Interviewer: How does a binder hold a site that mixes greasy side chains, acidic groups and a glycine-containing loop? That is the problem a nanobody faces on this colicin D domain-containing protein from Actinomycetes.

The target sequence is: MHAADFGVSGPYNKANGQAFIGAVERFMKSPGAIQVRGTFRGQDAIHYVDPDTGLHASFAANGPSVGEYLGGWKSGGDQLTYLLQQGKL

The starting nanobody is: QVQLVESGGGLVQAGGSLRLSCAASGRTSSNSAYGWFRQAPGKEREFVAVVNLLVDATDYAHSVKGRFTISRDNAKNTVYLQMNSLKPEDTAVYYCAVRDVFRRGGIYEYWGQGTQVTVSS

A model of the two together, with the target as the first chain:
């Protein structure tokens, strides 16, 4: 979990878990986030990516678990370029 | 913390249509996915359709693609399953279920009591 990349710091607890979920949701709805279809460790995924900051949140793209949160963090360099161009994490 | 009530089941002739409703109450949230599942006598429960409210995504079991459509009305906290071109093989109890998008493992935690759909030949 990369809660600090979403602006949530401190110990693992219920309040910080809810704050993290809220931060991810706000990020996904932000005007800077674009939607990129691709894969996450071989699983079909929908990525929400801010190309300027490198922040992303990824979700399962199909099946009974469609839209399950897979992970998110701030990417840079080659990883960000690969994500934006290929949709692969 | 979430209660689900299915309605709209019944008896219909093959080739017909039926619309199921799943009314959600309690601690609902936009961080949820709603699924329809069905179970025929003597068979395992199977996935039918899903809509994810957070990422606004859907998927379907192969056996119902092109015939069934899942949709939602956020104002009414209700999810629908439009079933067209019904076949006797679609006969089952249909269940609505909900899961938290951020809970790993794809587990549907809350389930309705089910509504019977019977398709006669």
């Amino acid at each position: 979990m990369h809660a600090a990349d979403f602006g949530v710091s401190g110990p693992y607890n219920k309040a910080n878990g809810q704050a993290f979920i809220g931060a991810v949701e706000r990020f996904m709805k932000s005007p800077g986030a674009i939607q990129v279809r691709g894969t996450f460790r071989g699983q079909d995924a929908i990525h929400y990516v801010d190309p300027d900051t490198g922040l992303h949140a990824s979700f399962a793209a199909n099946g009974p678990s469609v839209g399950e949160y897979l992970g998110g963090w701030k990417s840079g360099g080659d990883q960000l370029t690969y994500l934006l161009q290929q949709g692969k994490l | 913390q979430v209660q689900l009530v299915e309605s709209g089941g019944g008896l219909v002739q093959a080739g017909g249509s039926l619309r199921l409703s799943c009314a959600a109450s309690g601690r609902t949230s936009s961080n949820s996915a709603y699924g329809w599942f069905r179970q025929a006598p003597g068979k395992e429960r199977e996935f039918v359709a899903v809509v994810n409210l957070l990422v606004d995504a859907t998927d379907y079991a192969h056996s119902v693609k092109g015939r069934f459509t899942i949709s939602r009305d956020n104002a009414k906290n209700t999810v629908y399953l439009q079933m067209n071109s019904l076949k006797p093989e679609d006969t089952a109890v249909y269940y609505c279920a909900v899961r938290d998008v951020f809970r790993r493992g794809g587990i549907y935690e809350y389930w309705g009591q089910g509504t019977q759909v019977t398709v006669s030949s």

Designer: Every structure and binding effect here is a computed judgement, not a measurement. Numbering runs sequentially along each chain, not by an antibody scheme. The target offers a helix carrying I21, V24, E25 and M28, strands carrying I46, Y48 and F59, and a loop from A61 to Y69. Each design mutates the best binder so far, the parent.

Interviewer: Does S30A, in the binder's CDR1, weaken or strengthen its grip?

Designer: Neither, the predicted grip is essentially unchanged. Alanine loses the serine's hydrogen bond to target E25, while binder V55 gains contact with target G67. That bond seems dispensable, and the parent stays.

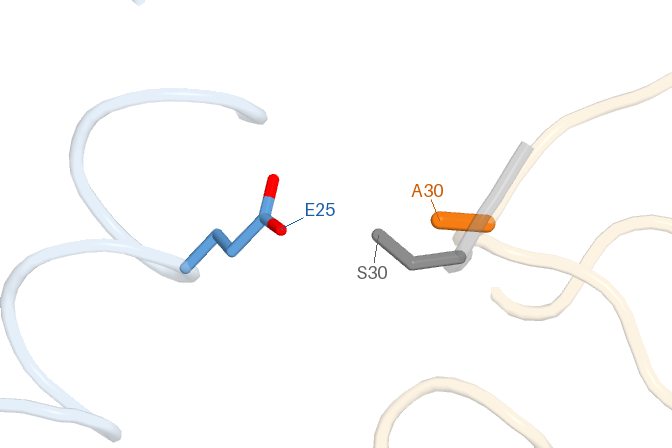
S30A near target E25, with the old side chain gray, the new one orange and target residues blue. Only one of the repeated predictions is pictured each time, with dashes for its possible hydrogen bonds; the text goes by what most predictions agree on, which may be fewer bonds.

Interviewer: Do N31L in CDR1 and F102G in CDR3 together favour binding?

Designer: They are predicted to disfavour it, so neither is kept. Binder N31 only grazes target I21 and E25, but F102 rests against target I21, V24 and Y69. The mutant has no reliable placement. Removing the ring from that hydrophobic patch is a plausible cause, though the two mutations aren't separated.

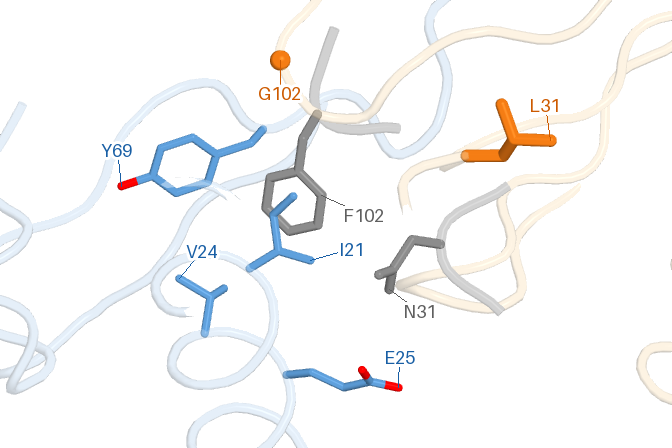
F102G and N31L with target I21, V24, E25 and Y69.

Interviewer: Does R104V with G105L, both in CDR3, help or hurt?

Designer: It hurts badly in the prediction, and the parent stands. Binder R104 forms a salt bridge with target E68 and a hydrogen bond to the target's L70 backbone, while the G105 backbone also bonds to E68. The mutant finds no convincing fit. Valine cannot make arginine's polar contacts, and leucine restricts a backbone that glycine leaves flexible, so either could be responsible.

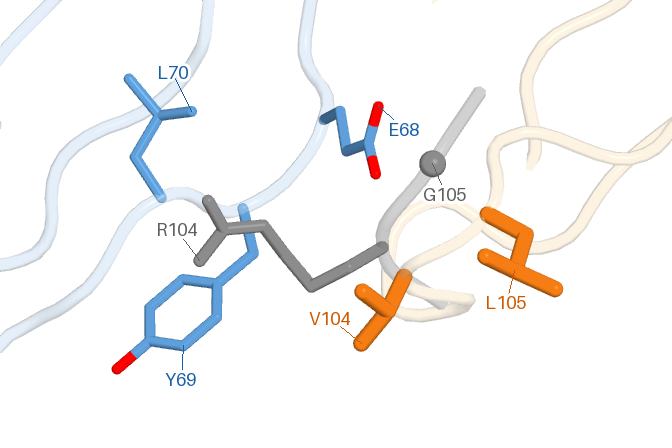
R104V and G105L beside target E68, Y69 and L70.

Interviewer: Would N31W with R103N be expected to raise or lower binding?

Designer: Lower it sharply, the prediction says, so both are dropped. Binder N31 lies at the fringe of target I21 and E25, and R103 in CDR3 just brushes target E68. The mutant's position becomes uncertain, and such faint contacts don't explain why.

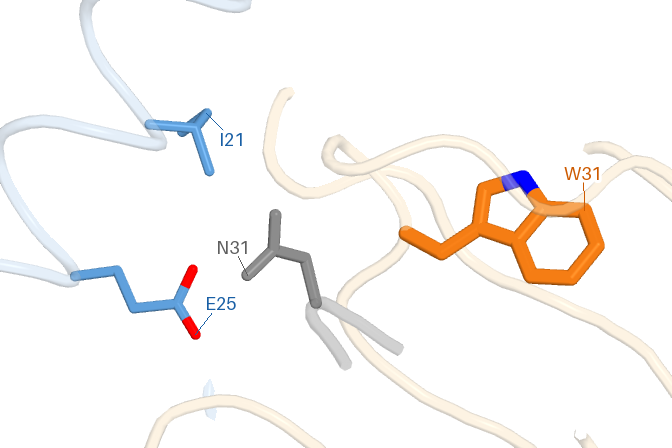
N31W beside target I21 and E25.

Interviewer: Does F102V by itself strengthen or weaken the grip?

Designer: It greatly weakens the predicted grip and is discarded. With no dependable complex emerging after this single mutation, the loss belongs to binder position 102. Valine is hydrophobic too, but presumably too short to span target I21, V24 and Y69 as phenylalanine does.

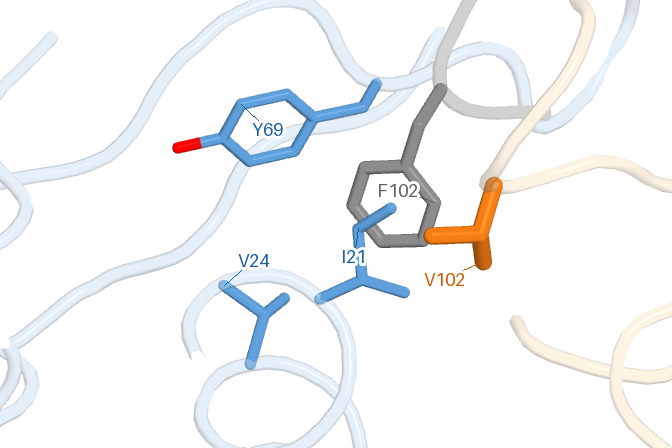
F102V with target I21, V24 and Y69.

Interviewer: Does N52D, in CDR2, favour or disfavour binding?

Designer: It favours binding in the model and becomes the parent. Asparagine hydrogen-bonds to the backbone of target V66 and G67, whereas aspartate, with no side-chain donor, simply lies against them. Elsewhere, binder R99 gains a backbone hydrogen bond and close contact with target S65 while easing away from E68. Binder N31 replaces S30 in bonding to target E25, and L54 loses touch with E25. The gain may come from this resettling, since the local contacts don't explain it.

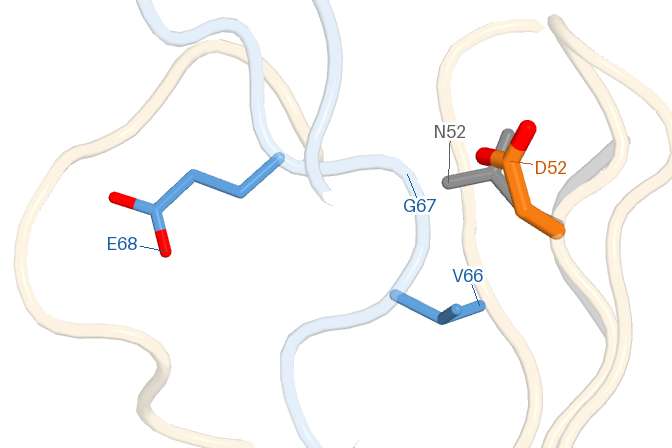
N52D beside target V66, G67 and E68.

Interviewer: Does L54I in CDR2, with R99K in CDR3, help or hurt?

Designer: The pair is predicted to hurt a great deal, and neither carries forward. In the parent, binder L54 meets target M28 and F59, and R99 bonds to the backbone of target S65 and V66. The mutations preserve hydrophobicity and charge, yet the mutant cannot be placed with confidence. This design alone can't assign the blame.

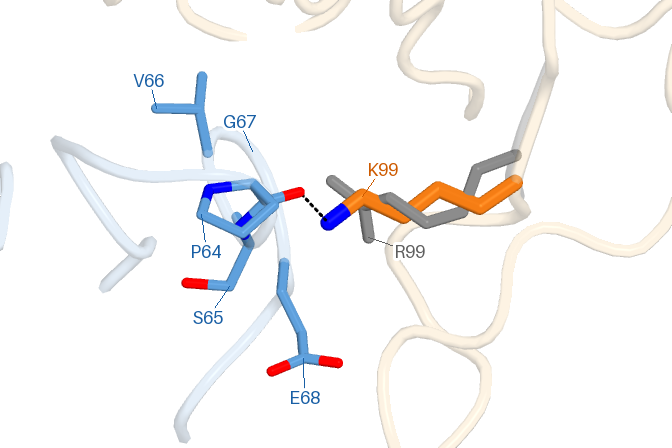
R99K with the target loop from P64 to E68.

Interviewer: Relative to the parent, would G106Y in CDR3 be expected to raise or lower binding?

Designer: Lower it, as predicted here, so glycine stays. It scarcely reaches target E68, whereas tyrosine lies against target P64 and S65, and binder D59 gains contact with target G63. Added contact doesn't account for a loss, but the binder loop may need glycine's flexibility.

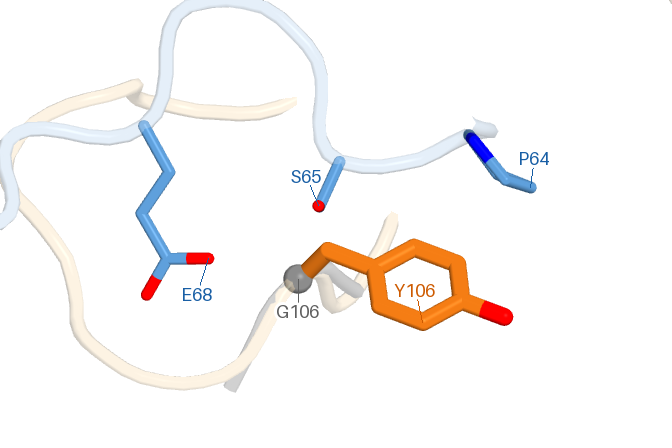
G106Y with target P64, S65 and E68.

Interviewer: Does R99K alone weaken or strengthen the grip?

Designer: Neither, as modelled, and the parent is retained. Lysine keeps arginine's hydrogen bonds to the backbone of target S65 and V66 and adds one to P64. Binder F47 and Y108 also gain contact with target G63 and P64, respectively. Either positive donor seems to suit this loop, so R99K alone doesn't explain the earlier loss with L54I.

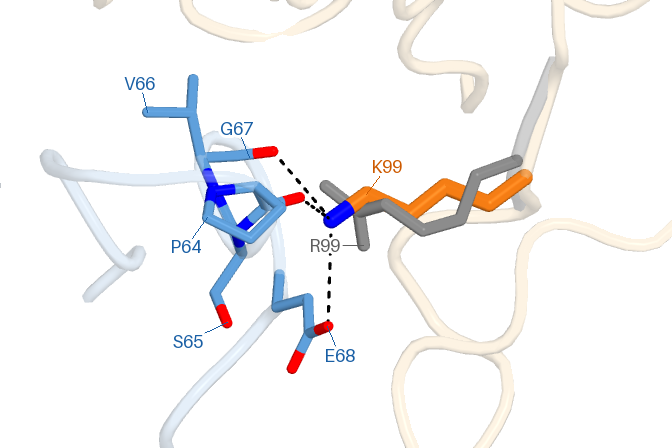
R99K beside target P64, S65, V66, G67 and E68.

Interviewer: Do R103W and Y108R, both in CDR3, favour or disfavour binding?

Designer: They strongly disfavour predicted binding and are set aside. Binder R103 hardly meets target E68, while Y108 hydrogen-bonds to the target's P64 backbone. No trustworthy arrangement emerges for the mutant. Losing the tyrosine could matter, as could fitting in a bulky tryptophan.

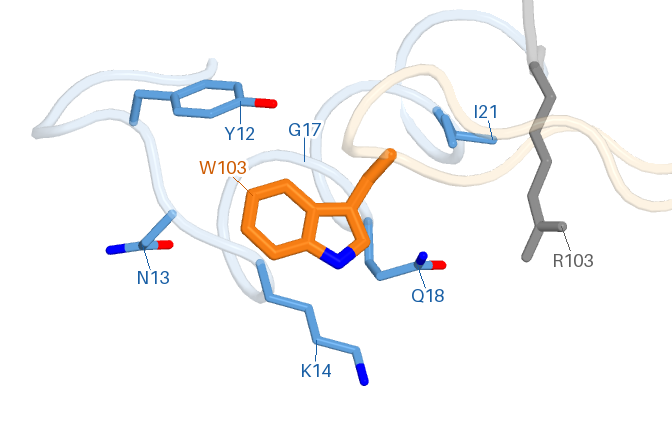
R103W laid onto the parent's pose, with target Y12, N13, K14, G17, Q18 and I21.

Interviewer: Does V50I, in CDR2, help or hurt?

Designer: It hurts, by the prediction, so valine remains. Valine touches target V66, and isoleucine reaches P64 as well. The extra carbon may crowd the target loop, although the contacts don't establish that.

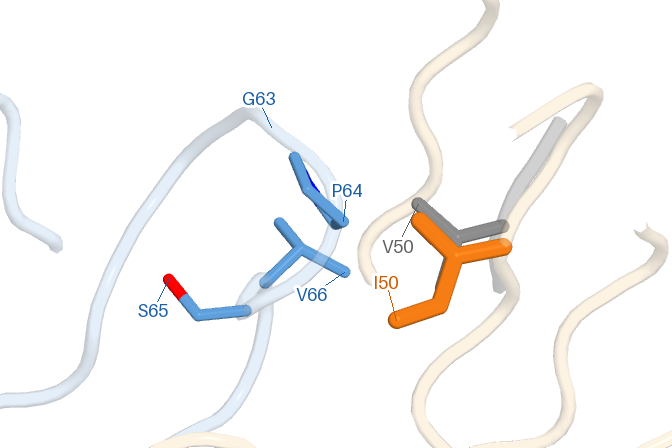
V50I with target G63, P64, S65 and V66.

Interviewer: Would V101I with R104N, in CDR3, be expected to raise or lower binding?

Designer: The pair is predicted to lower it, and the parent holds. Isoleucine keeps valine's contact with target G67 and its backbone hydrogen bond to Y69, and also reaches F59 and E68. Binder R104 only skims target E68 in this parent, and asparagine stays peripheral. Extra bulk or lost positive charge could be the cost, but neither is isolated.

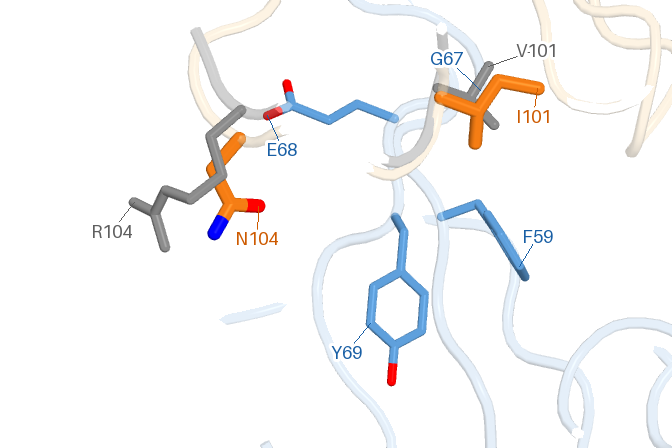
V101I and R104N with target F59, G67, E68 and Y69.

Interviewer: Does L54I with R103G strengthen or weaken the grip?

Designer: The computed grip is about the same, so the parent continues. Isoleucine keeps leucine's contacts with target M28 and F59 and adds I21, while binder position 103 remains marginal. Binder R99 gains a salt bridge to target E68, but N31 loses its bond to E25, V101 leaves G67 and F102 leaves V24. Since L54I is tolerated here and R99K alone, their earlier loss may arise from the combination.

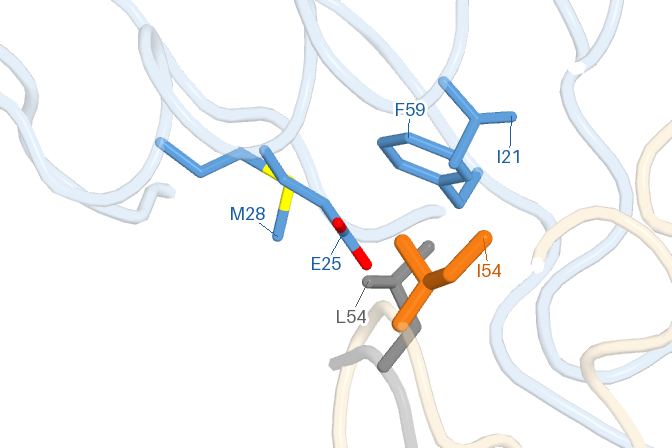
L54I with target I21, E25, M28 and F59.

Interviewer: Does V55P, in CDR2, favour or disfavour binding?

Designer: It does neither in the prediction and isn't adopted. Valine sits against target I46, Y48 and F59; proline keeps the last two and trades I46 for M28 and G67. Nearby, binder L54 shifts from target F59 toward E25, and D52 loses contact with V66. Either compact nonpolar side chain seems to suit this surface.

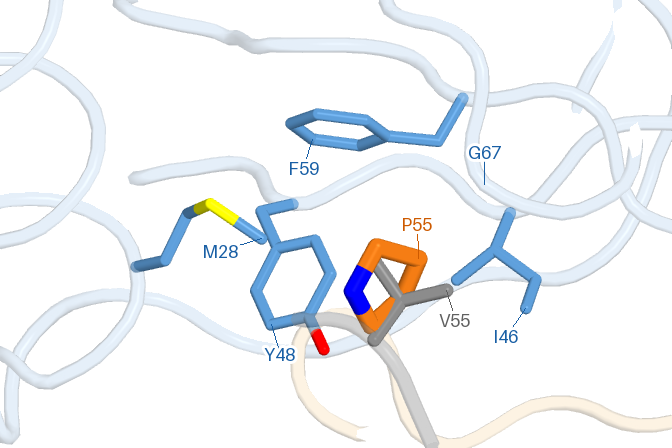
V55P with target M28, I46, Y48, F59 and G67.

Interviewer: Does A57F, also in CDR2, help or hurt?

Designer: Neither, by the model, so alanine stays. It only just reaches target I46 and V66, while phenylalanine lies against both and A61 too. There appears to be room for a ring, but filling it brings no clear gain.

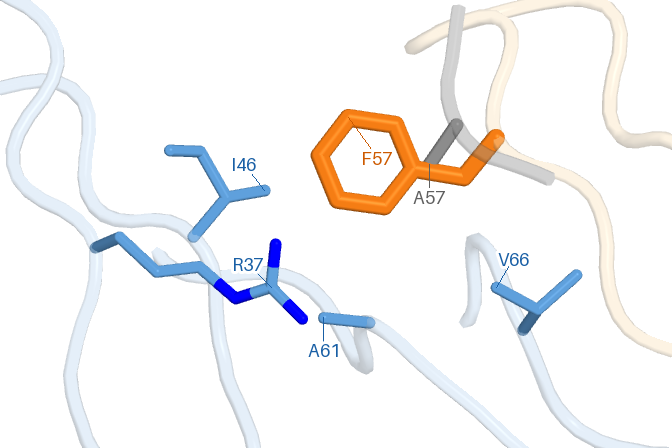
A57F with target R37, I46, A61 and V66.

Interviewer: Would D52S with V101T be expected to raise or lower binding?

Designer: Raise it, according to the prediction, and both carry forward. Serine keeps aspartate's contact with target V66 but gives up G67. Threonine, shaped much like valine, preserves the contact with target G67 and the backbone hydrogen bond to Y69. Binder F47 gains target G63, L54 regains E25, and S30 takes the E25 bond back from N31. Removing a negative charge near target E68 might help, as might threonine's hydroxyl, but neither mutation can be credited alone.

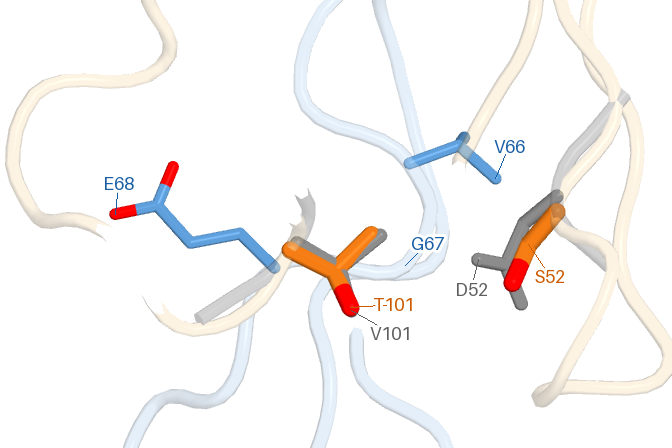
V101T and D52S with target V66, G67 and E68.

Interviewer: Which design is best overall?

Designer: That one, which differs from the start by N52S and V101T. Its predicted binding is far better than the starting nanobody's, though confidence in the interface is only moderate.

Its sequence is: QVQLVESGGGLVQAGGSLRLSCAASGRTSSNSAYGWFRQAPGKEREFVAVVSLLVDATDYAHSVKGRFTISRDNAKNTVYLQMNSLKPEDTAVYYCAVRDTFRRGGIYEYWGQGTQVTVSS

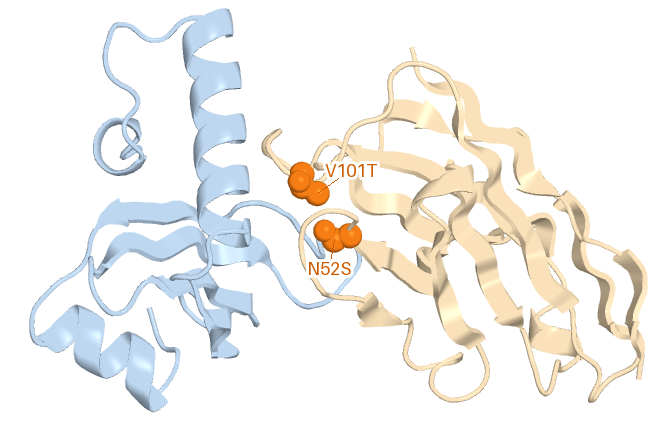
The final complex, with the target pale blue, the binder pale orange and side chains that differ from the start as orange spheres.

Interviewer: What does this target want from a binder?

Designer: The predictions favour hydrophobic cover for its helix and strands, and hydrogen bonds to its loop backbone. The clearest requirement is a large ring like binder F102 across target I21, V24 and Y69. Nonpolar residues at binder 54 and 55 cover target M28 and F59, with some latitude in shape.

Along the target loop, they favour a positive donor at binder 99, near S65 and E68, and compact residues at 50, 52 and 101: valine, serine and threonine in the best design. Binder 101 bonds backbone to backbone with target Y69. Binder D59 and Y108 bond to the backbone of target G63 and P64, which framework F47 also covers, though none of those three is tested alone.

They argue against shrinking binder F102, enlarging V50 or putting tyrosine at 106. The paired losses also suggest caution around 104, 105 and 108, and about combining conservative mutations. Extra contact alone is a poor guide, since several larger side chains touch more of this target without improving predicted binding.